Engineer: Which surface of the target, an alphaproteobacterial lipoyl-binding domain-containing protein, does this antibody Fv cover?

Target: MPIEIIMPKVDMDMDSGKLIAWHVGEGGKVEKGAPLFDIETDKAAMEIEAEADGHVHHRVAEGTVVPIGQPVAWLYAEGEAVGPPPTAAPAGSAGRGPV

Starting design: VH: EVQLVESGGGLVQPGGSLRLSCAASGFTFSDYNMHWVRQAPGKGLEWVARIYIFYRKTRYADSVKGRFTISADTSKNTAYLQMNSLRAEDTAVYYCARDDYTYESRRRDLAYWGQGTLVTVSS VL: DIQMTQSPSSLSASVGDRVTITCRASQDIFRPGKNRLAWYQQKPGKAPKLLIYWGSTLQSGVPSRFSGSGSGTDFTLTISSLQPEDFATYYCQQYLRLPWTFGQGTKVEIK

In silico complex, binder last:
């Protein structure tokens, strides 16, 4: 339902990036192509743009180092209900309920 | 003393190709981002393309997408604009410009400009 | 795309006059905490020169008679005491969202 916003791979040698600034507040509206956040590697900074229109929720804190491909926030459509951060089921999980 | 020097402009027929160069000096080339901005005779300014030099990530204006390619050669401190399938409306002075976006400064305004090179697309 | 509209298209003024030029963005360009707006000066046959960034911050080396004001969608460039070297065309530009867009320009003529 919401679009996952990930730490992108912008360099061949990159394992992770640091999210250094958000351009939109928690729950804030962003338009496709507008700046969403800045990242830093040990080599250079880059501004990351929104891939779609929407409202940004569950932003990681500025200064957080995030592995490539891991979520930094989620993008919700206008009027889409905002719940807890979406999660993927753990790989190899036995599907344990409450123990 | 940041310096940007464009070259490669000239007269070309419609449908032709031309490559512009932007030689850069006075800064660490790969740390910065380069833009091309054009100005048709007697008209205003139009942004054309941007490259994040280190990451080689590019963006284009819709009017040139698929016809123009921005690139950079860090061994020569030079950015390029390859222009294919040229049209009369591409006639303009082409400026290269550098923004001030780094990990320390996050300014995206165009603080430094070359003097421009004229491209004329005419039969 | 964000459209930038300048007013007036041209003006004539005398040395020493206070000159104001306005610029309107088609949508709010304040993000985060800063207006993503620049002002440029361009003289005939020359490249544009940055005067103001972030809406109101004076670029290094630019005379203090230039100032920028406004926020959100409405911006003003002011020249407090026009000098002979200020004969030029002035452009506003948004740098919030690609494509970067410029106003159509305001030509300032000195009598």
């Amino acid at each position: 339902m919401p679009i996952e916003i990930i730490m992108p791979k912008v360099d061949m040698d990159m394992d992770s990036g640091k999210l250094i600034a958000w351009h939109v507040g928690e729950g804030g509206k962003v338009e496709k192509g507008a700046p969403l956040f800045d990242i830093e590697t040990d080599k250079a900074a880059m501004e990351i743009e929104a891939e779609a229109d929407g409202h940004v929720h569950h932003r990681v804190a500025e200064g957080t180092v995030v592995p490539i491909g891991q979520p930094v926030a989620w993008l919700y459509a206008e009027g889409e209900a905002v719940g807890p951060p979406p999660t993927a089921a753990p790989a190899g999980s036995a599907g344990r309920g409450p123990v | 003393e940041v310096q940007l020097v464009e070259s490669g402009g000239g007269l070309v027929q419609p449908g032709g190709s031309l490559r512009l160069s932007c030689a850069a000096s006075g800064f660490t080339f790969s740390d910065y981002n380069m833009h091309w901005v054009r100005q048709a005779p007697g008209k205003g300014l139009e942004w054309v393309a941007r490259i994040y030099i280190f990451y080689r990530k590019t963006r284009y204006a819709d009017s040139v997408k698929g016809r123009f390619t921005i690139s950079a050669d860090t061994s020569k401190n030079t950015a390029y604009l390859q222009m294919n399938s040229l049209r009369a409306e591409d006639t303009a002075v082409y400026y290269c410009a550098r923004d001030d976006y780094t990990y320390e400064s996050r300014r995206r305004d165009l603080a430094y400009w070359g003097q421009g090179t004229l491209v004329t697309v005419s039969s | 795309d964000i459209q930038m509209t300048q007013s007036p298209s041209s003006l004539s003024a005398s040395v020493g006059d206070r000159v104001t030029i306005t610029c309107r963005a088609s949508q709010d360009i304040f993000r985060p905490g800063k207006n993503r707006l620049a002002w440029y000066q361009q003289k005939p046959g020359k490249a544009p020169k940055l005067l103001i960034y972030w809406g109101s911050t004076l670029q290094s080396g630019v005379p203090s008679r230039f100032s920028g004001s406004g926020s959100g969608t409405d911006f003003t460039l002011t020249i407090s005491s026009l000098q002979p070297e200020d004969f030029a065309t002035y452009y506003c530009q948004q740098y919030l969202r690609l494509p970067w867009t410029f106003g159509q320009g305001t030509k300032v003529e000195i009598k």

Analyst: It covers a largely acidic stretch from target D38 to E49, including the nonpolar A44, A45 and M46, and patches around V10, H23 and P35. Numbering is sequential along each chain. All structures and binding effects here are computed rather than measured. Each candidate is built on, and compared with, the best design so far, called the reference.

Engineer: Would heavy-chain R106S be preferred over the starting design?

Analyst: No, the reference is predicted to bind better. The arginine rests against target I20 and D38, while serine makes no lasting contact, which probably explains the loss in this design.

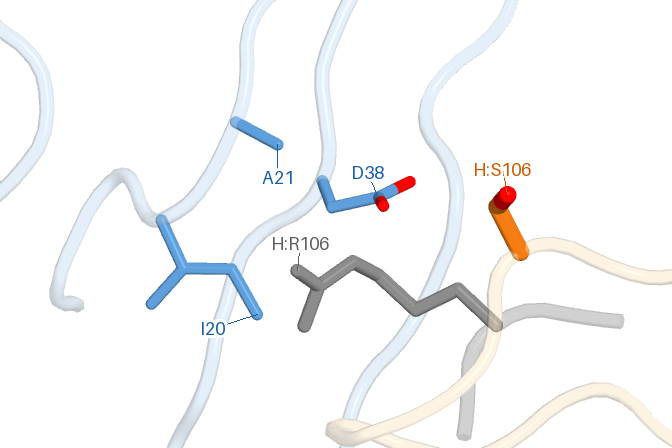
Heavy-chain R106S, with the old side chain gray, the new one orange, and target I20, A21 and D38 blue. Here and below, any dashes link polar atoms that lie close in one sampled model; some don't hold up in repeat predictions, and the text doesn't count them.

Engineer: Does heavy-chain Y55F/R106S with light-chain L96K make a better or worse binder?

Analyst: A worse one, by prediction. Heavy-chain 55 loses hydrogen bonds to target T41 and the A44 backbone, heavy-chain 106 loses its packing, and light-chain 96 now only grazes target P35. A new salt bridge from light-chain R97 to target E31 apparently cannot compensate.

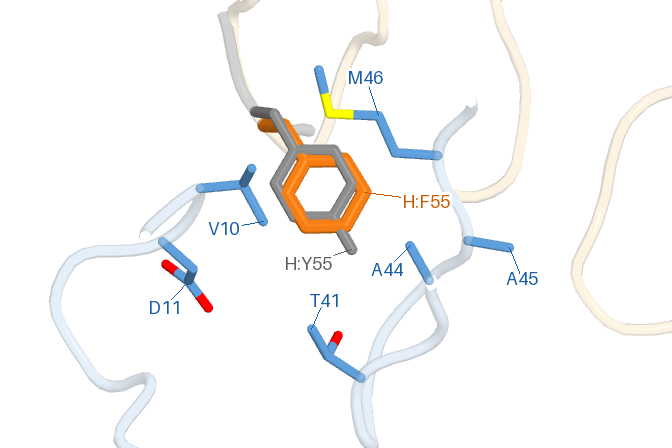
Heavy-chain Y55F with target V10, D11, T41 and A44 to M46.

Engineer: Tell me what heavy-chain Y55F/R106S alone does to affinity.

Analyst: It lowers predicted affinity. Phenylalanine still lies against target V10, A44 and M46 but lacks tyrosine's hydrogen bonds, and serine only brushes the surface. Since R106S loses by itself, Y55F need not be responsible.

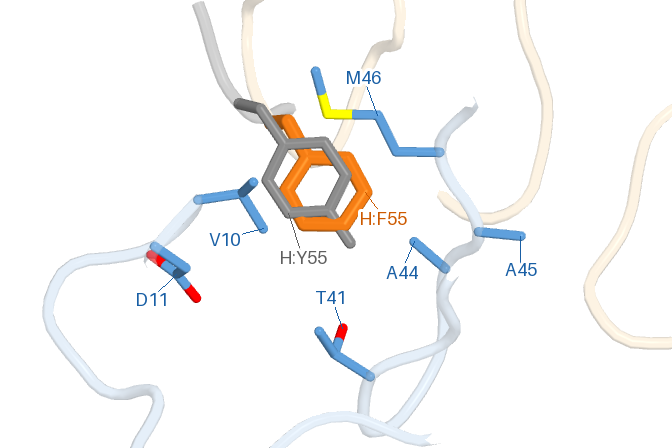
Heavy-chain Y55F among target V10, T41, A44 and M46.

Engineer: Is heavy-chain Y101R likely to hurt the interaction?

Analyst: Yes, the predicted loss is large. Tyrosine covers target D38, A45 and M46, hydrogen-bonding to D38 and the backbone of M46 and E47. The candidate cannot be placed reliably, but flexible arginine plausibly replaces that flat ring poorly.

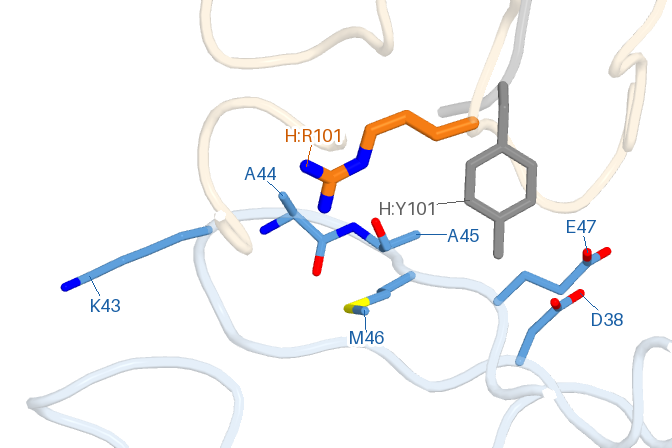
Heavy-chain Y101R laid onto the reference pose, with target D38 and K43 to E47.

Engineer: Would light-chain Y95D be preferred over the reference?

Analyst: No, the reference is expected to bind far better. This tyrosine has no steady target contact and the candidate's pose is uncertain, so contacts don't explain it. The ring may support the antibody's own loops.

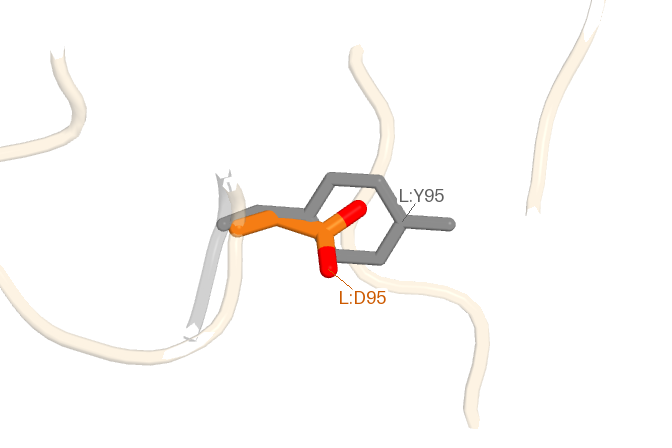
Light-chain Y95D laid onto the reference pose, with no target residue close enough to draw.

Engineer: Does heavy-chain K57Y make the binder better or worse?

Analyst: Worse, as modelled. Lysine lies against target M46. A bulky ring may fit less well there, though its position is unresolved.

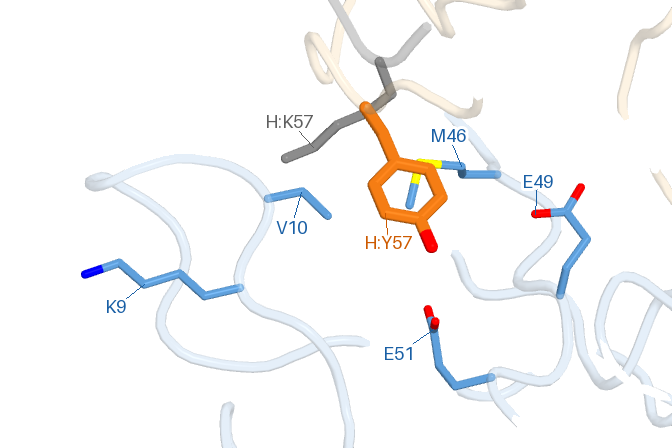
Heavy-chain K57Y with target K9, V10, M46, E49 and E51.

Engineer: What does heavy-chain Y101D do to affinity?

Analyst: It sharply lowers computed affinity. No dependable pose emerges, but aspartate removes the ring from target A45 and M46 and could repel D38. With both charges faring badly, the missing ring is the likely common cause.

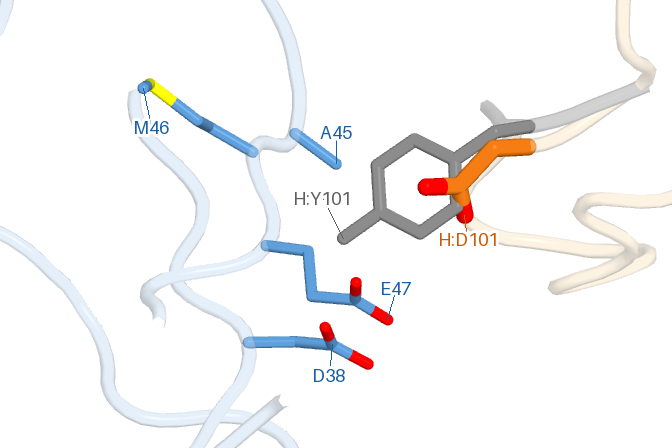
Heavy-chain Y101D laid onto the reference pose, with target D38, A45, M46 and E47.

Engineer: Is heavy-chain R59Q with light-chain L96G likely to hurt?

Analyst: Yes, severely, according to the prediction. It removes the arginine that pairs with target E49 and the leucine that touches target P35. Either could matter, and the new arrangement is unclear.

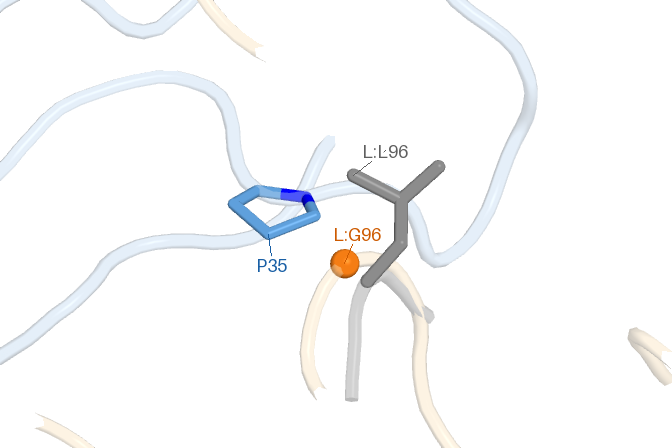
Light-chain L96G beside target P35.

Engineer: Would heavy-chain R50N/Y52L with light-chain P32Q be preferred?

Analyst: No, predictions strongly favor the reference. There, heavy-chain Y52 contacts target M46 and hydrogen-bonds to the E47 backbone, heavy-chain R50 skims target E49, and light-chain P32 meets target H23. The candidate has no trustworthy pose, and the mutations' effects cannot be separated.

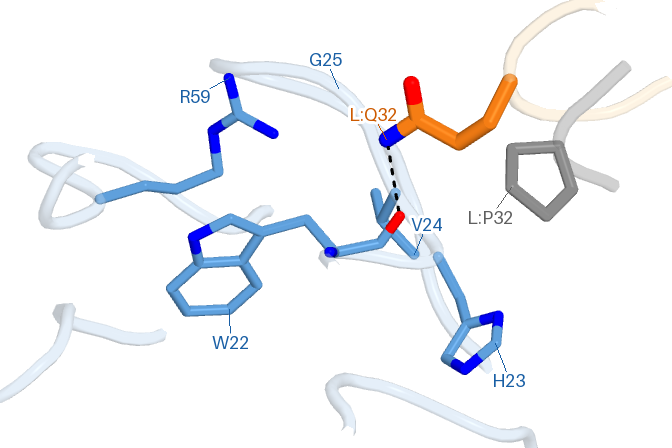
Light-chain P32Q with target W22, H23, V24 and G25.

Engineer: Is the binder better or worse with heavy-chain R59S and light-chain P32N?

Analyst: Predicted to be worse. Losing the salt bridge to target E49 or proline's packing against target H23 could explain it, but the new contacts are uncertain.

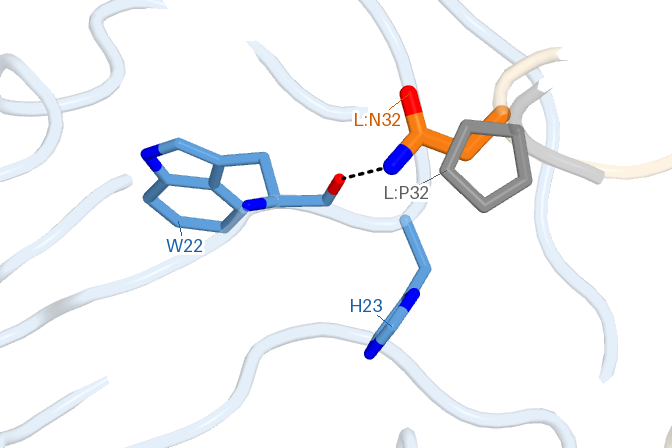
Light-chain P32N beside target W22 and H23.

Engineer: Tell me what heavy-chain Y101F/Y103R does to affinity.

Analyst: It raises predicted affinity and becomes the reference. Phenylalanine keeps the ring against target D38, A45 and M46 without tyrosine's hydrogen bonds. Heavy-chain Y103 only leans on target E40, whereas arginine forms a salt bridge with it, lies along D42 to A44 and hydrogen-bonds to the T41 backbone. Positive charge plausibly suits this acidic patch, though neither mutation is isolated.

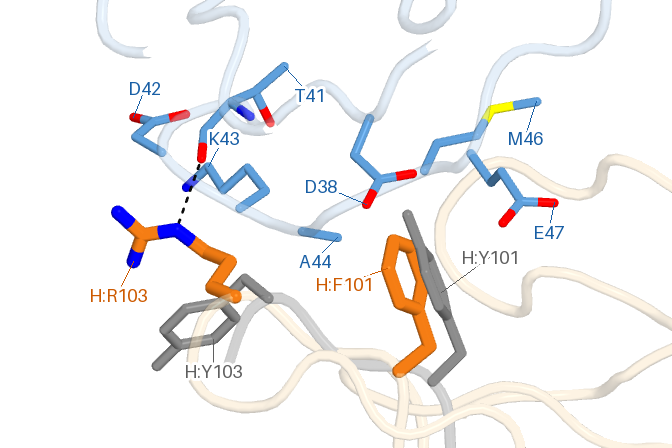
Heavy-chain Y101F/Y103R with target D38, T41 to A44, M46 and E47.

Engineer: Is heavy-chain F54K likely to hurt the interaction?

Analyst: Yes, it is expected to. Lysine gains a salt bridge with target D11 and still touches A44, but gives up the ring's packing against K43. Heavy-chain R103 also loses its bond to target T41. Those losses seem to outweigh the charge pair.

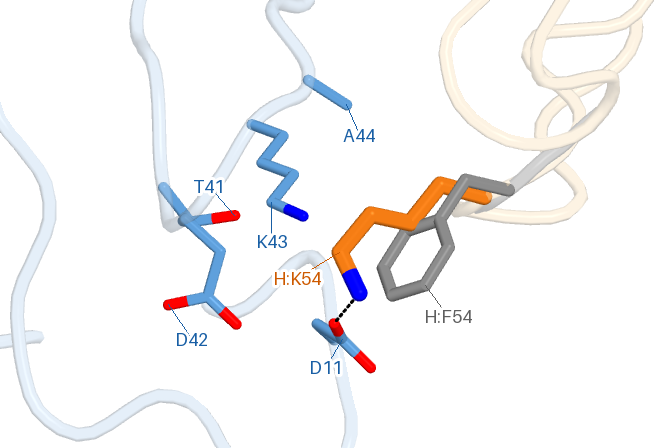
Heavy-chain F54K with target D11 and T41 to A44.

Engineer: Would heavy-chain Y52F/T102D/R103E be preferred over the reference?

Analyst: No, modelled binding is far worse, with no reliable pose. Heavy-chain 52 loses the hydroxyl available to bond with the target's E47 backbone, 102 turns acidic near target A45, and 103 reverses charge beside target E40 and D42. Repulsion is a plausible contributor.

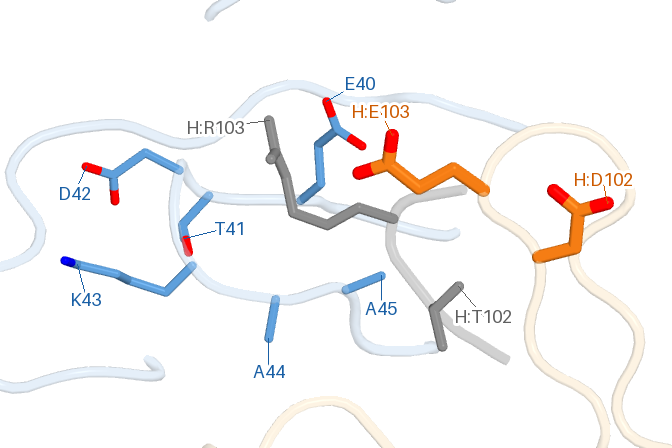
Heavy-chain T102D/R103E laid onto the reference pose, with target E40 to A45.

Engineer: Does heavy-chain F54H give a better or worse binder?

Analyst: A better one in the predictions, so it joins the reference. Like phenylalanine, histidine sits against target K43 and A44, and it adds a hydrogen bond to D11. Unlike lysine, a polar ring seems able to reach the acid without sacrificing packing.

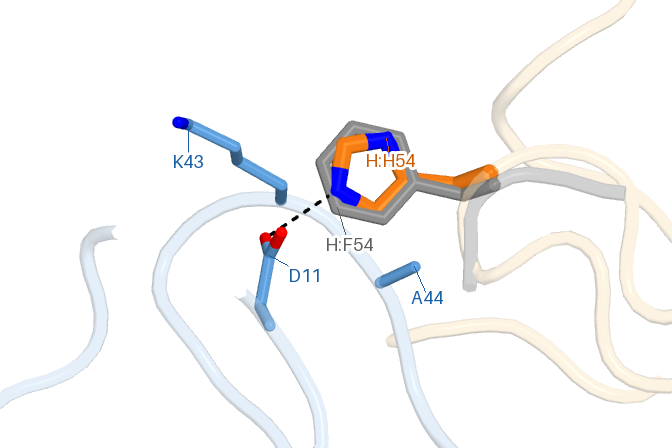
Heavy-chain F54H with target D11, K43 and A44.

Engineer: What does light-chain L96Y/R97M/L98Y do to affinity?

Analyst: It raises computed affinity, and all three mutations carry forward. Light-chain Y96 extends leucine's contact with target P35 to A34. Light-chain M97 trades arginine's salt bridge to target E31 and backbone bond to K32 for packing across E31, G33 and A34. Light-chain Y98 reaches target E49, where leucine has no stable contact. Light-chain Q27 and R31 also gain hydrogen bonds to target E31 and the H23 backbone, respectively. Broader coverage probably explains the joint gain.

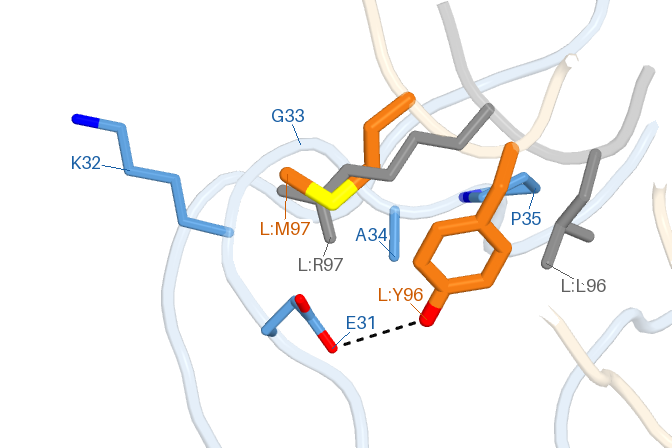
Light-chain L96Y/R97M with target E31 to P35.

Engineer: Is heavy-chain I53T/Y55F/R106S likely to hurt?

Analyst: No, predicted binding stays about the same. Heavy-chain 53 remains out of steady contact, 55 keeps its packing without its hydrogen bonds, and 106 lets go of target I20. Heavy-chain R108 gains a salt bridge to target D38, while light-chain Y98 leaves target E49. This reference may depend less on heavy-chain R106 than the starting design does.

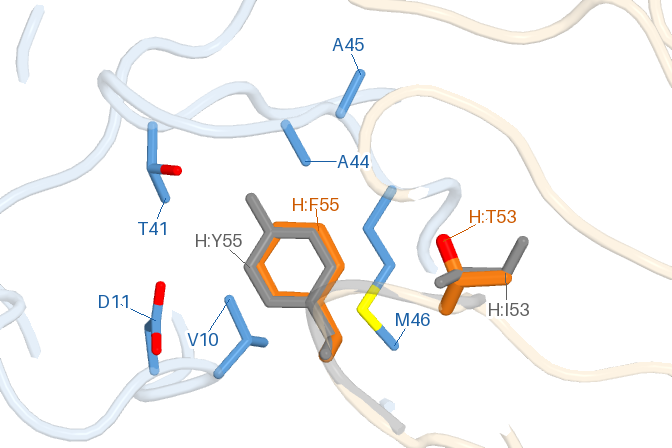
Heavy-chain I53T/Y55F with target V10, D11, T41 and A44 to M46.

Engineer: Would heavy-chain D109G be preferred?

Analyst: No, neither is predicted to bind better, so the reference stays. Neither residue holds onto the target. Heavy-chain R107 gains a salt bridge to target E47, perhaps offsetting contacts that heavy-chain R103 and R106 lose with target T41, D42 and I20.

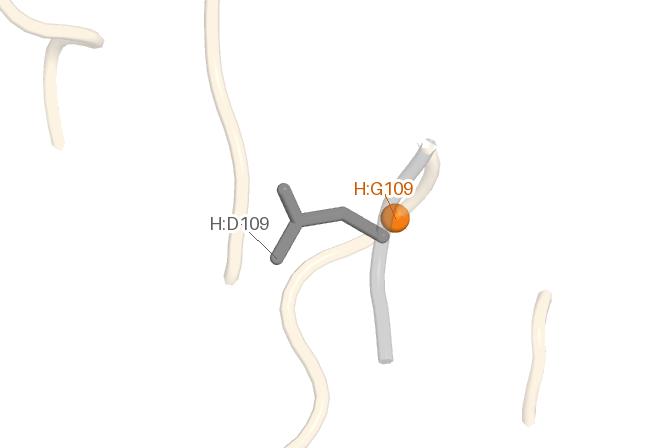
Heavy-chain D109G, with no target residue close enough to draw.

Engineer: Does heavy-chain I53T/Y55F make the binder better or worse?

Analyst: Neither; it is computed to be comparable, and the reference stands. Threonine, like isoleucine, makes no lasting contact, while phenylalanine covers tyrosine's patch. The hydrogen bonds to target T41 and A44 appear dispensable here.

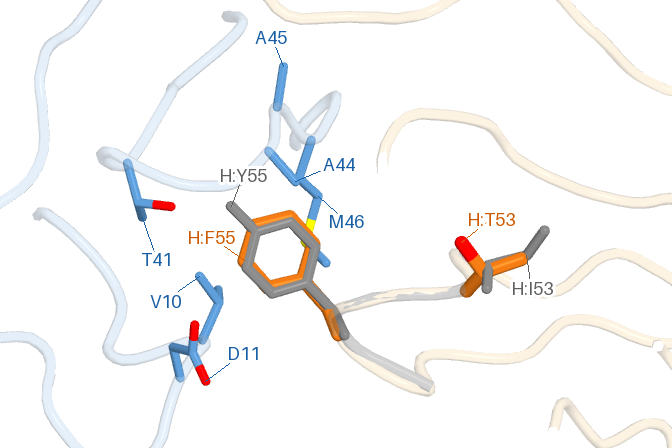
Heavy-chain I53T/Y55F among target V10, T41, A44 and M46.

Engineer: Which design is best overall?

Analyst: The one with heavy-chain F54H/Y101F/Y103R and light-chain L96Y/R97M/L98Y. It is predicted to bind far better than the start, with a confidently modelled interface.

Its sequence: VH: EVQLVESGGGLVQPGGSLRLSCAASGFTFSDYNMHWVRQAPGKGLEWVARIYIHYRKTRYADSVKGRFTISADTSKNTAYLQMNSLRAEDTAVYYCARDDFTRESRRRDLAYWGQGTLVTVSS VL: DIQMTQSPSSLSASVGDRVTITCRASQDIFRPGKNRLAWYQQKPGKAPKLLIYWGSTLQSGVPSRFSGSGSGTDFTLTISSLQPEDFATYYCQQYYMYPWTFGQGTKVEIK

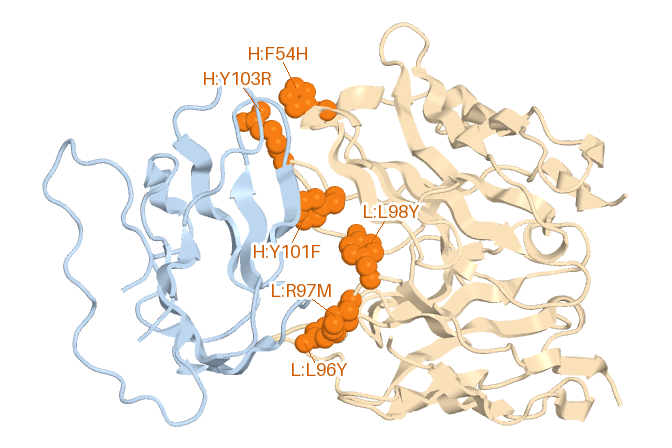
The whole final complex, with the target pale blue, the binder pale orange and mutated side chains as orange spheres.

Engineer: What does this target want from a binder?

Analyst: The predictions favor aromatic rings at heavy-chain 55 and 101 over target A44 to M46, apparently with optional hydroxyls, and histidine at heavy-chain 54 beside target D11. On evidence from combined mutations, they also favor heavy-chain Y52, arginines at heavy-chain 59 and 103 facing target E49 and E40, and large uncharged side chains at light-chain 96 to 98.

They disfavor either charge at heavy-chain 101, lysine at 54, tyrosine at 57 and probably acids at 102 and 103. They also support keeping heavy-chain R106, at least in the starting design, and light-chain Y95, even though that tyrosine has no steady contact with the target.